The binder covers a surface made of helices and loops on a bacterial Rid family detoxifying hydrolase. A loop near the start of the target's chain offers a tyrosine and a histidine, another loop is rich in alanine, and the neighboring helices mix small, polar and charged side chains. All structures and binding outcomes here come from computation, not measurement.

Target sequence: MKEIMHSTYAHTPVGPYSLAVKAGSLIFMSGQIAPAATGANLYEAQTRAILNTIQSILHSWQLTMDNILKATIFLTDMNQFSVVNDVYASFFPTTPPARSCVEVSSLPKDSKVEIEVIVTAE

Starting binder, a 92-residue minibinder: GLTRKEFIEKADKLAKEFKEKGGEPKESLKKEIEAWKEFKEEEKKKGKEDEPPTPDQIQFAKIILIAVFNNLKDPEELKRADKELKKLIEEL

Here is the predicted structure of the unmutated complex.
């Protein structure tokens, strides 16, 4: 049986999806974007905003970044990987999750970065 | 609901209060504070203070507040920050 997860730290869904779904001990979070983030480099700014948001969502469920099992990073320009990776690394000072990083043609709302995570509730 | 002016003022008050509670800001928080300052200045120029905040403006304020709250070290302040954010969102 799946359980729909909610958090005040997340953007309210504006389409046919849930913020996250829990099945057993696993939580599957929808990909997070931060198109409203600003800064000199949008890849840096959006990555930071996304990971801060994920951290706050997890905190609201009594979890931490260490509960993340898998992270998938979508970005629109792989030449920006080192910028994204530096910010990403700062959120995982201990054992990092499994990871994929892929370049895509576009992301919703003209986002430069999207990150989805699979989390353990244990 | 809140006007744009009321929302920005309430979010700014929370950001300032909890920034002080967090002590020395991380580098990432300094960047978010500067972005918030620029956002407030730009919204003042637009002259749309009586309109409700847009979803993008609400999300940007959340980004700023999230960064501020993640700089907190005291669990009691984190609990209070969570409550204050819920209260602000409920007023929308």
């Amino acid at each position: 049986m799946k359980e729909i997860m909610h958090s005040t730290y997340a953007h309210t869904p504006v389409g046919p999806y849930s913020l996250a779904v829990k099945a057993g001990s696993l939580i599957f979070m929808s990909g997070q974007i931060a198109p409203a983030a600003t800064g000199a480099n949008l890849y840096e700014a959006q990555t930071r905003a996304i990971l801060n948001t994920i951290q706050s969502i997890l905190h609201s469920w009594q979890l931490t970044m260490d509960n993340i099992l898998k992270a998938t990073i979508f970005l629109t320009d792989m030449n920006q990987f080192s910028v994204v990776n530096d910010v990403y690394a700062s959120f995982f000072p201990t054992t990092p999750p499994a990871r994929s990083c892929v370049e895509v043609s576009s992301l919703p709302k003209d986002s430069k970065v999207e990150i989805e995570v699979i989390v353990t509730a244990e | 609901g809140l006007t744009r002016k009321e929302f920005i003022e309430k979010a700014d008050k929370l950001a300032k209060e909890f920034k002080e509670k967090g002590g020395e800001p991380k580098e990432s928080l300094k960047k978010e504070i500067e972005a918030w300052k620029e956002f407030k200045e730009e919204e003042k120029k637009k002259g749309k203070e009586d309109e409700p905040p847009t979803p993008d403006q609400i999300q940007f304020a959340k980004i700023i507040l999230i960064a501020v709250f993640n700089n907190l070290k005291d669990p009691e302040e984190l609990k209070r920050a969570d409550k204050e954010l819920k209260k602000l969102i409920e007023e929308l």

Each step makes one or more replacements in the current lead, the best binder so far, and is compared with it. The starting binder is the first lead.

## Step 1: Position 69

Q: Is the binder predicted to bind the target better with Phe69→Leu?

A: No, worse. Phe69, on the binder's third helix, packs against target Tyr9, whereas the leucine variant cannot be placed reliably on the target. Leucine is hydrophobic too, but may be a poor substitute for a broad, flat ring. The lead is unchanged.

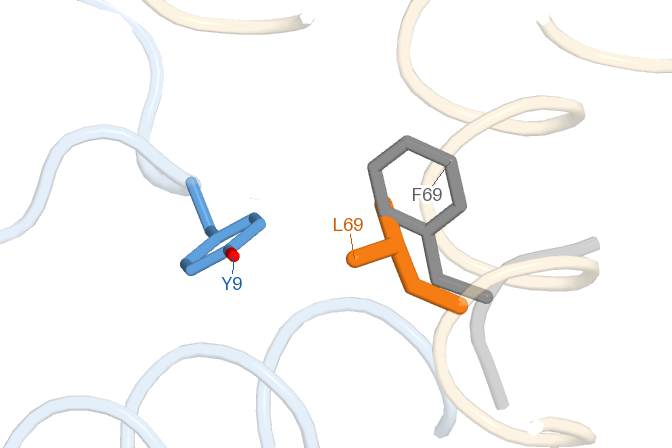
Phe69→Leu beside target Tyr9, with the old side chain in gray, the new one in orange and target residues in blue. In every panel, a dashed line is a polar contact in that particular model; a bond that most other predictions lack is treated as absent in the text.

## Step 2: Position 35

Q: Would the Ala35→Ser variant be a stronger or a weaker candidate for binding?

A: Weaker, by prediction. Ala35, on the binder's second helix, only grazes target Thr38, and the variant's position is uncertain. Serine favors helices less than alanine, but so faint a contact explains little. Ala35 stays.

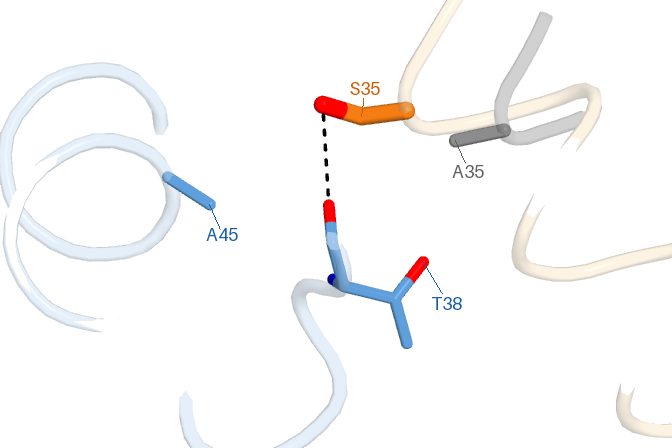
Ala35→Ser with target Thr38 and Ala45.

## Step 3: Position 32

Q: Is Glu32→Met predicted to strengthen or weaken binding?

A: Predicted to weaken it. Glu32, also on the second helix, lightly touches target Arg48; with methionine, no dependable complex emerges. Losing a negative charge near the arginine may be the cost. Glu32 stays.

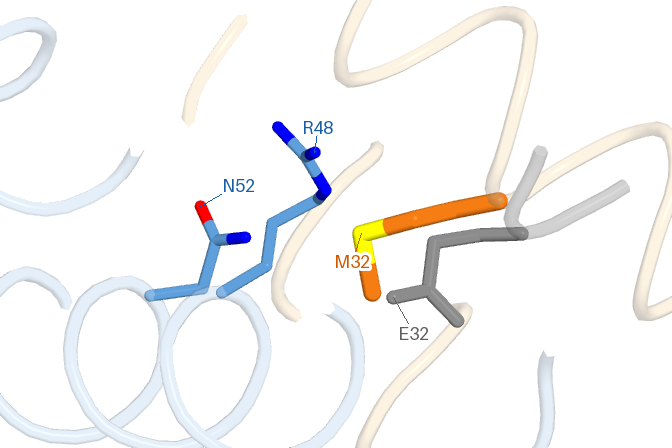
Glu32→Met with target Arg48 and Asn52.

## Step 4: Position 69

Q: Does the modelled binding improve with Phe69→Val?

A: No, it worsens. The binder's ring against target Tyr9 gives way to a short, branched side chain, and the binding arrangement becomes uncertain. As with leucine, the missing aromatic surface is a plausible reason. Phe69 stays.

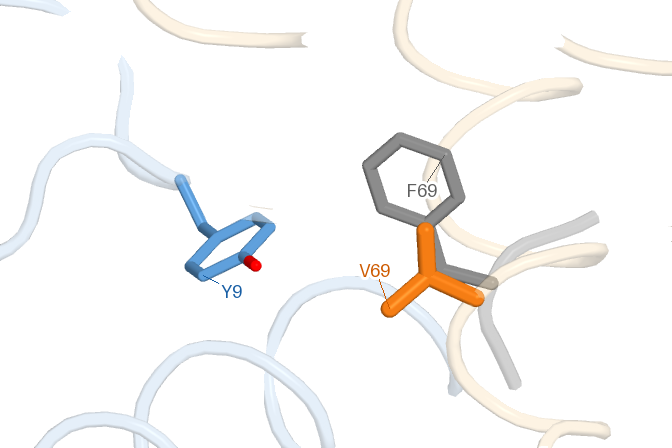
Phe69→Val with target Tyr9.

## Step 5: Position 85

Q: Would Leu85→Glu make a stronger or a weaker candidate?

A: Weaker, the prediction suggests. Leu85, on the binder's fourth helix, packs on target Tyr9, and the glutamate variant has no trustworthy placement. A carboxylate is costly to shield from water, which may make it unsuitable here. It is dropped.

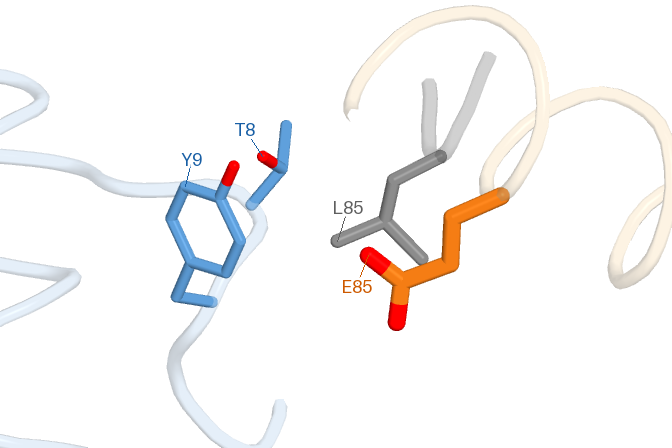
Leu85→Glu with target Thr8 and Tyr9.

## Step 6: Position 85

Q: Is Leu85→Arg expected to strengthen or weaken binding?

A: Expected to weaken it. Again the leucine that meets target Tyr9 is gone, and how the binder sits is unclear. Since both charges fare worse, the spot probably prefers a nonpolar side chain. The lead is unchanged.

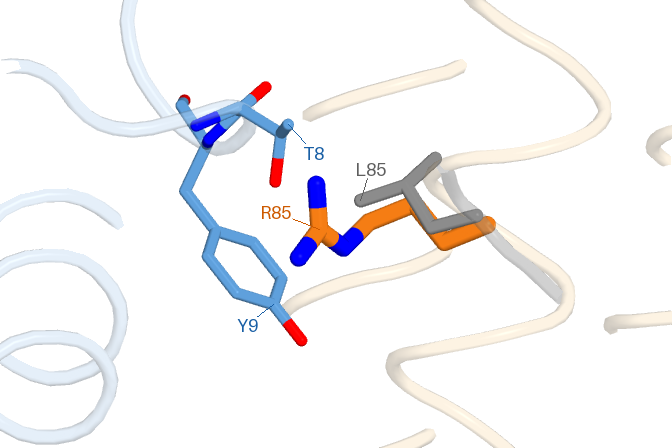
Leu85→Arg, laid onto the earlier design's pose, with target Thr8 and Tyr9.

## Step 7: Positions 28, 63 and 70

Q: Is binding predicted to be better with Ser28→Thr + Ile63→Met + Asn70→Glu?

A: No, worse. In the lead, Ser28 on the second helix rests on target Arg48. On the third, Ile63 packs on target Ala36, Ala37 and Ala49, while Asn70 hydrogen-bonds to target Asn52, Gln55 and Ser56. The variant yields no reliable complex. Glutamate cannot donate hydrogen bonds as asparagine does, but no single replacement can be blamed. All are dropped.

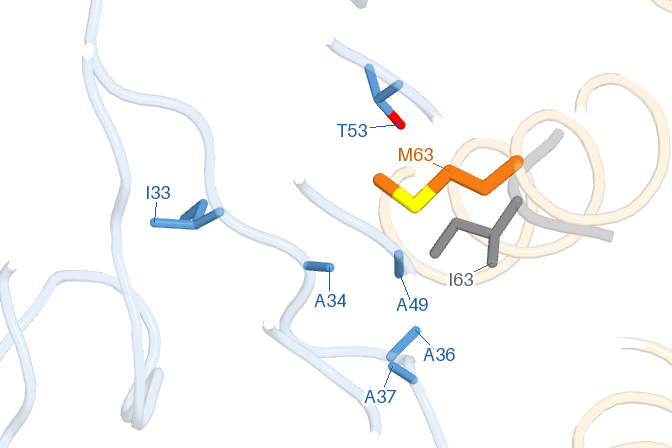
Ile63→Met with nearby target residues, including Ala36, Ala37 and Ala49.

## Step 8: Position 69

Q: Would the Phe69→Arg variant be a stronger or a weaker candidate?

A: Weaker, as computed. Arginine can stack on aromatic rings, yet putting it in place of the phenylalanine against target Tyr9 leaves the binder's placement in doubt. With leucine and valine also worse, the ring itself seems to matter. Phe69 stays.

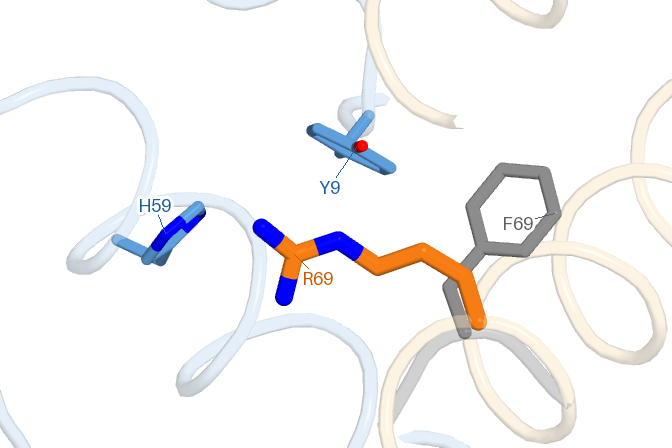
Phe69→Arg, laid onto the earlier design's pose, with target Tyr9 and His59.

## Step 9: Position 85

Q: Is Leu85→Phe predicted to strengthen or weaken binding?

A: Predicted to strengthen it greatly. Leucine packs on target Tyr9, while phenylalanine reaches target Thr8 as well. A larger, uncharged surface probably covers this loop more fully. Elsewhere, binder Gln59 gains packing on target Ala34 and Pro35 and a hydrogen bond to the backbone of target Ala36. This variant becomes the current lead.

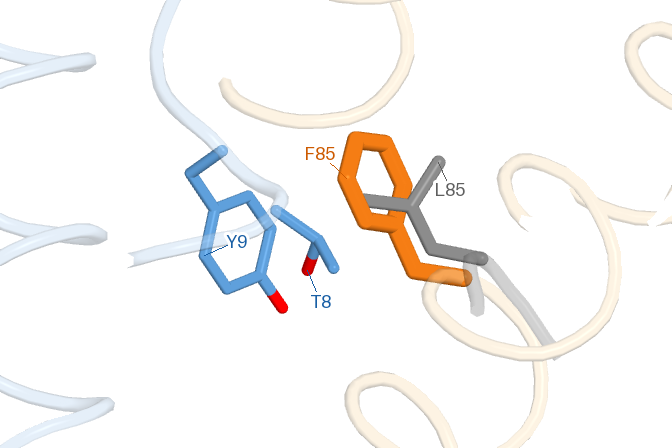
Leu85→Phe with target Thr8 and Tyr9.

## Step 10: Positions 19, 28 and 55

Q: Does the modelled binder do better with Lys19→Val + Ser28→Asn + Pro55→Glu?

A: No, worse. Binder position 19, on the first helix, has no lasting target contact with either residue. Asn28 keeps serine's packing on target Arg48 and adds hydrogen bonds to it and to target Ser90. On the third helix, Glu55 hydrogen-bonds to target His11, which proline only brushes.

Binder Lys31 and Glu32 now pack on target Arg48, bringing the lysine near a like charge, and binder Gln59 loses its recent gains. The contacts do not single out a cause, and the set is dropped.

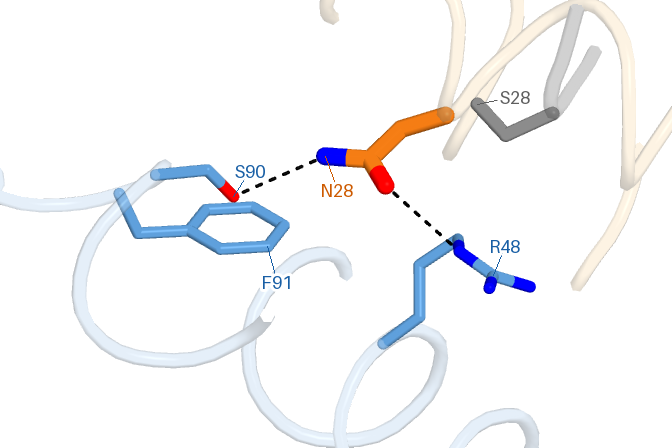
Ser28→Asn with target Arg48, Ser90 and Phe91.

## Step 11: Positions 28, 55 and 60

Q: Would Ser28→Asn + Pro55→Glu + Phe60→Ala give a stronger or a weaker candidate?

A: Stronger, according to the prediction. Where serine packs on target Arg48, Asn28 also packs on target Phe91 and hydrogen-bonds to target Ser90. Glu55, like proline, only skims target His11. On the third helix, Ala60 gives up most of phenylalanine's contact with target Ala36.

Binder Lys31, Glu32 and Gln59 shift as in step 10, so those shifts alone cannot explain the opposite outcomes. The difference may come from keeping Lys19, introducing Ala60, or both. All three replacements enter the current lead.

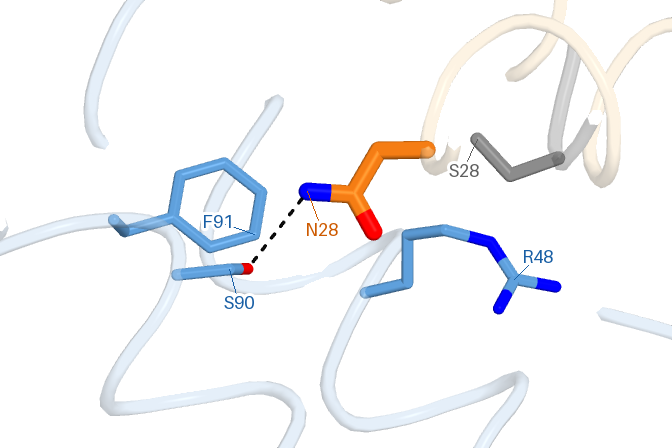
Ser28→Asn with target Arg48, Ser90 and Phe91.

## Step 12: Position 26

Q: Is Lys26→Ser expected to strengthen or weaken binding?

A: Expected to strengthen it. Position 26 lies in a binder loop, and neither side chain keeps up contact with the target, so the contacts do not explain the gain. Ser26 joins the current lead.

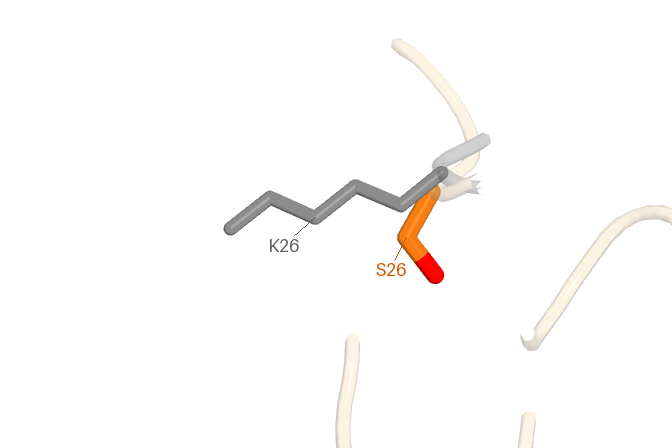
Lys26→Ser, with no target residue close enough to be drawn.

## Step 13: Position 28

Q: Is the binder predicted to bind better with Asn28→Ser?

A: No, worse. Asn28 in the current lead hydrogen-bonds to target Arg48 and Ser90 and packs on target Arg48 and Phe91. Serine retains only the packing on the arginine, and a new salt bridge from binder Glu32 to target Arg48 does not compensate. This reversal isolates Asn28 as useful, probably because its amide reaches farther than a hydroxyl. It stays.

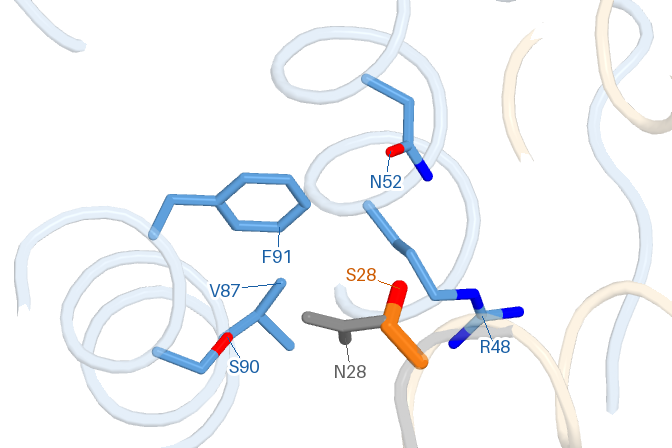
Asn28→Ser with nearby target residues, including Arg48, Ser90 and Phe91.

## Step 14: Position 78

Q: Would Leu78→Asn make a stronger or a weaker candidate?

A: Neither; the prediction is about the same. Leu78, on the binder's fourth helix, just reaches target His59, and asparagine makes no persistent contact. That fringe touch apparently contributes little. The lead keeps Leu78.

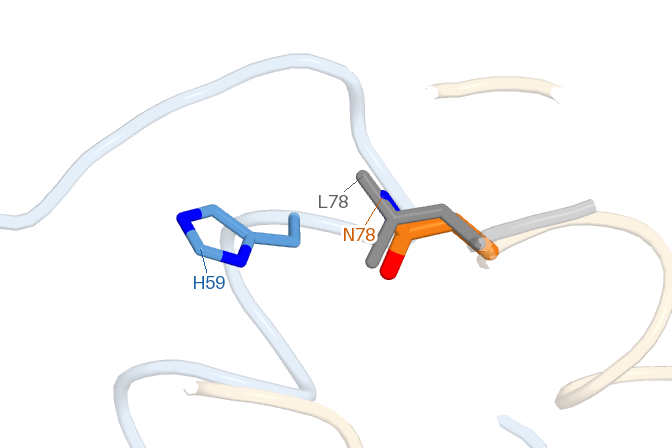
Leu78→Asn with target His59.

## Step 15: Positions 56, 59 and 63

Q: Is Asp56→Met + Gln59→Glu + Ile63→Phe predicted to strengthen or weaken binding?

A: Neither; predicted binding stays about the same. All three sit on the binder's third helix. Met56 packs on target Ala36, which aspartate hardly meets. Glu59, like glutamine, only brushes target His11 and Ala36. Phe63 keeps isoleucine's packing on target Ala37 and Ala49 and adds target Ala34 and Ala36. The extra nonpolar contact brings no net gain, though opposing effects could be cancelling. The lead is unchanged.

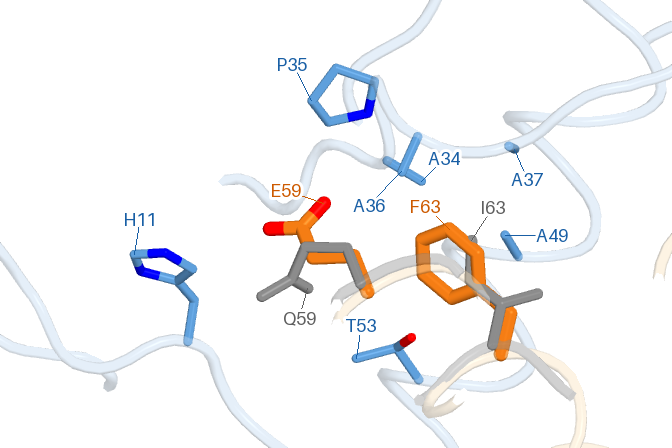
Ile63→Phe + Gln59→Glu with nearby target residues, including His11, Ala34, Ala36, Ala37 and Ala49.

## Step 16: Position 82

Q: Does the computed binding improve with Asp82→Ser?

A: No, it worsens. Asp82, on the binder's fourth helix, both hydrogen-bonds to and packs on target Tyr9, while serine scarcely reaches it. A carboxylate is a good acceptor for a tyrosine hydroxyl, and losing that pairing is the likely cost. Asp82 stays.

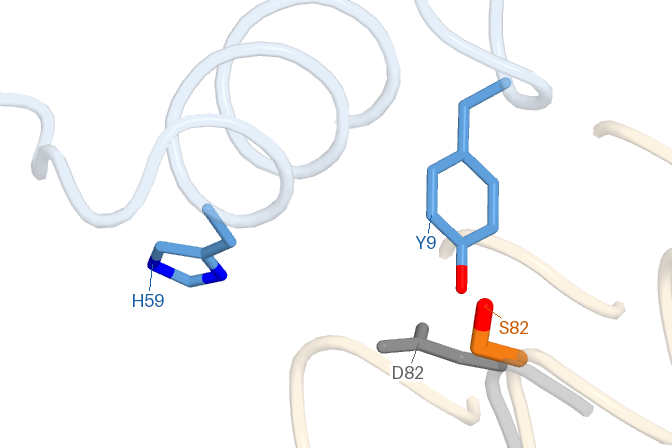
Asp82→Ser with target Tyr9 and His59.

## Step 17: Position 85

Q: Would the Phe85→Leu variant be a stronger or a weaker candidate?

A: Weaker, by prediction. Leucine still packs on target Tyr9 but gives up target Thr8, and binder Ile66 loses its packing on target Ser56. This agrees with step 9 and suggests that the ring's wider coverage still helps in the current lead. Phe85 stays.

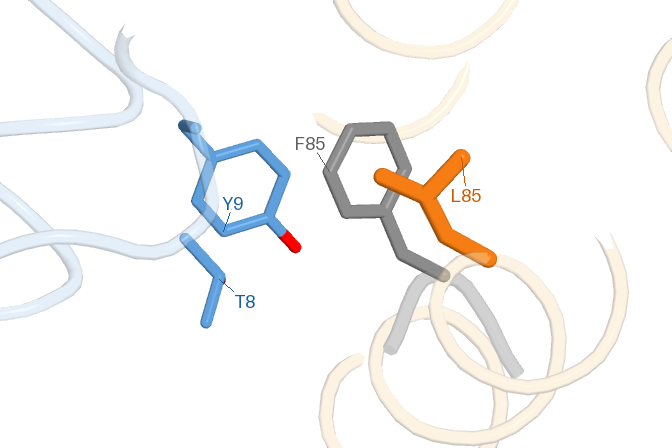
Phe85→Leu with target Thr8 and Tyr9.

## Step 18: Position 31

Q: Is Lys31→Phe predicted to strengthen or weaken binding?

A: Predicted to weaken it greatly. Lys31, on the binder's second helix, forms a salt bridge with target Glu44 and packs on target Arg48. Phenylalanine packs on target Glu44, Ala45 and Arg48 but offers no charge. Added packing apparently cannot replace the ion pair on this charged patch. Lys31 stays.

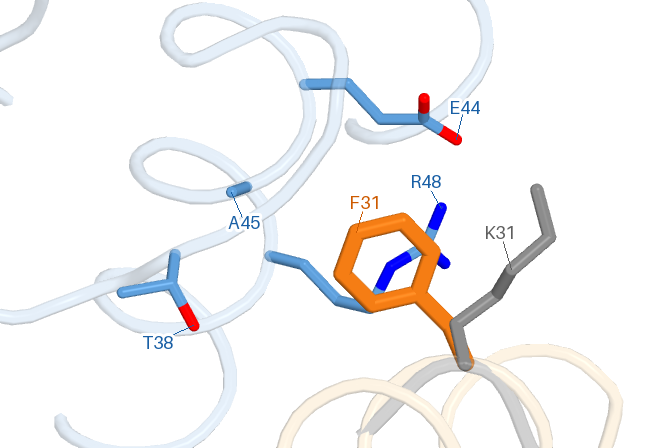
Lys31→Phe with target Thr38, Glu44, Ala45 and Arg48.

## Step 19: Position 59

Q: Is the binder expected to bind better with Gln59→Lys?

A: No, far worse. Glutamine only grazes target His11 and Ala36, whereas lysine packs on both. This may press a positive charge into a spot with no acidic partner, though the contacts alone do not account for so large a drop. Gln59 stays.

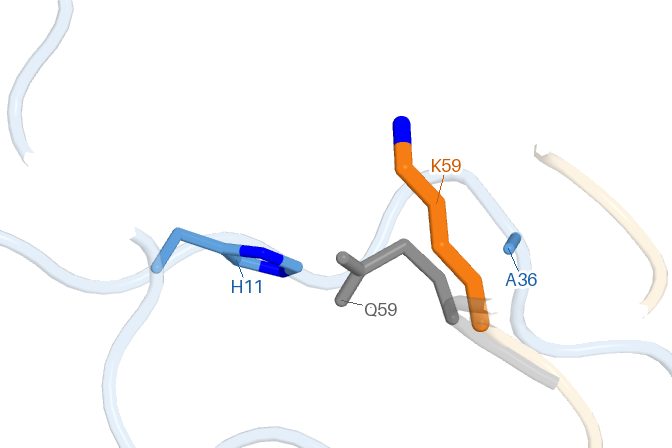
Gln59→Lys with target His11 and Ala36.

## The final design

The best design overall is the lead from step 12, carrying Lys26→Ser + Ser28→Asn + Pro55→Glu + Phe60→Ala + Leu85→Phe. Its predicted binding is far better than the starting binder's, and its interface is modelled with confidence.

Final binder: GLTRKEFIEKADKLAKEFKEKGGEPSENLKKEIEAWKEFKEEEKKKGKEDEPPTEDQIQAAKIILIAVFNNLKDPEELKRADKEFKKLIEEL

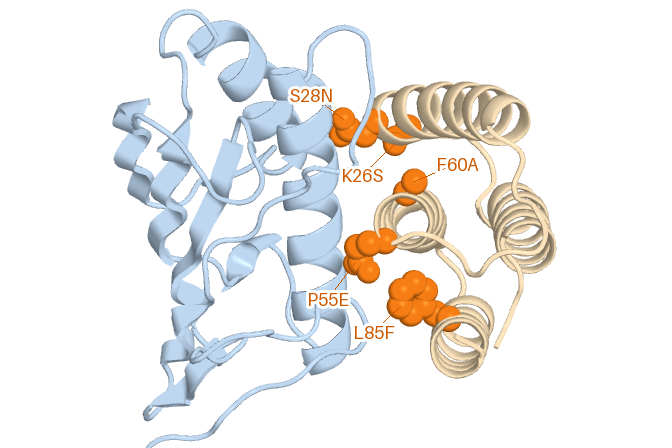
The whole final complex, with the target in pale blue, the binder in pale orange and the side chains that differ from the start as orange spheres.

## What the target wants

Around target Thr8 and Tyr9, the predictions favor aromatic rings at binder positions 69 and 85, with a hydrogen-bonding aspartate at 82. Around target Glu44, Arg48 and Ser90, they favor a positive Lys31, the amide of Asn28, and Glu32 over methionine. They also prefer Ala35 to serine and, for unclear reasons, Ser26 to lysine.

Between these patches, the binder's nonpolar Ile63 and Ile66 supply packing, and its Asn70 hydrogen-bonds to target Asn52 and Ser56. None of these is tested alone, so their importance is inferred from the modelled structure.

The predictions argue against smaller or charged side chains at binder positions 69 and 85, serine at 28 or 82, trading the salt bridge at 31 for a ring, and lysine at 59. They favor added contact only where its chemistry suits the target surface beneath it.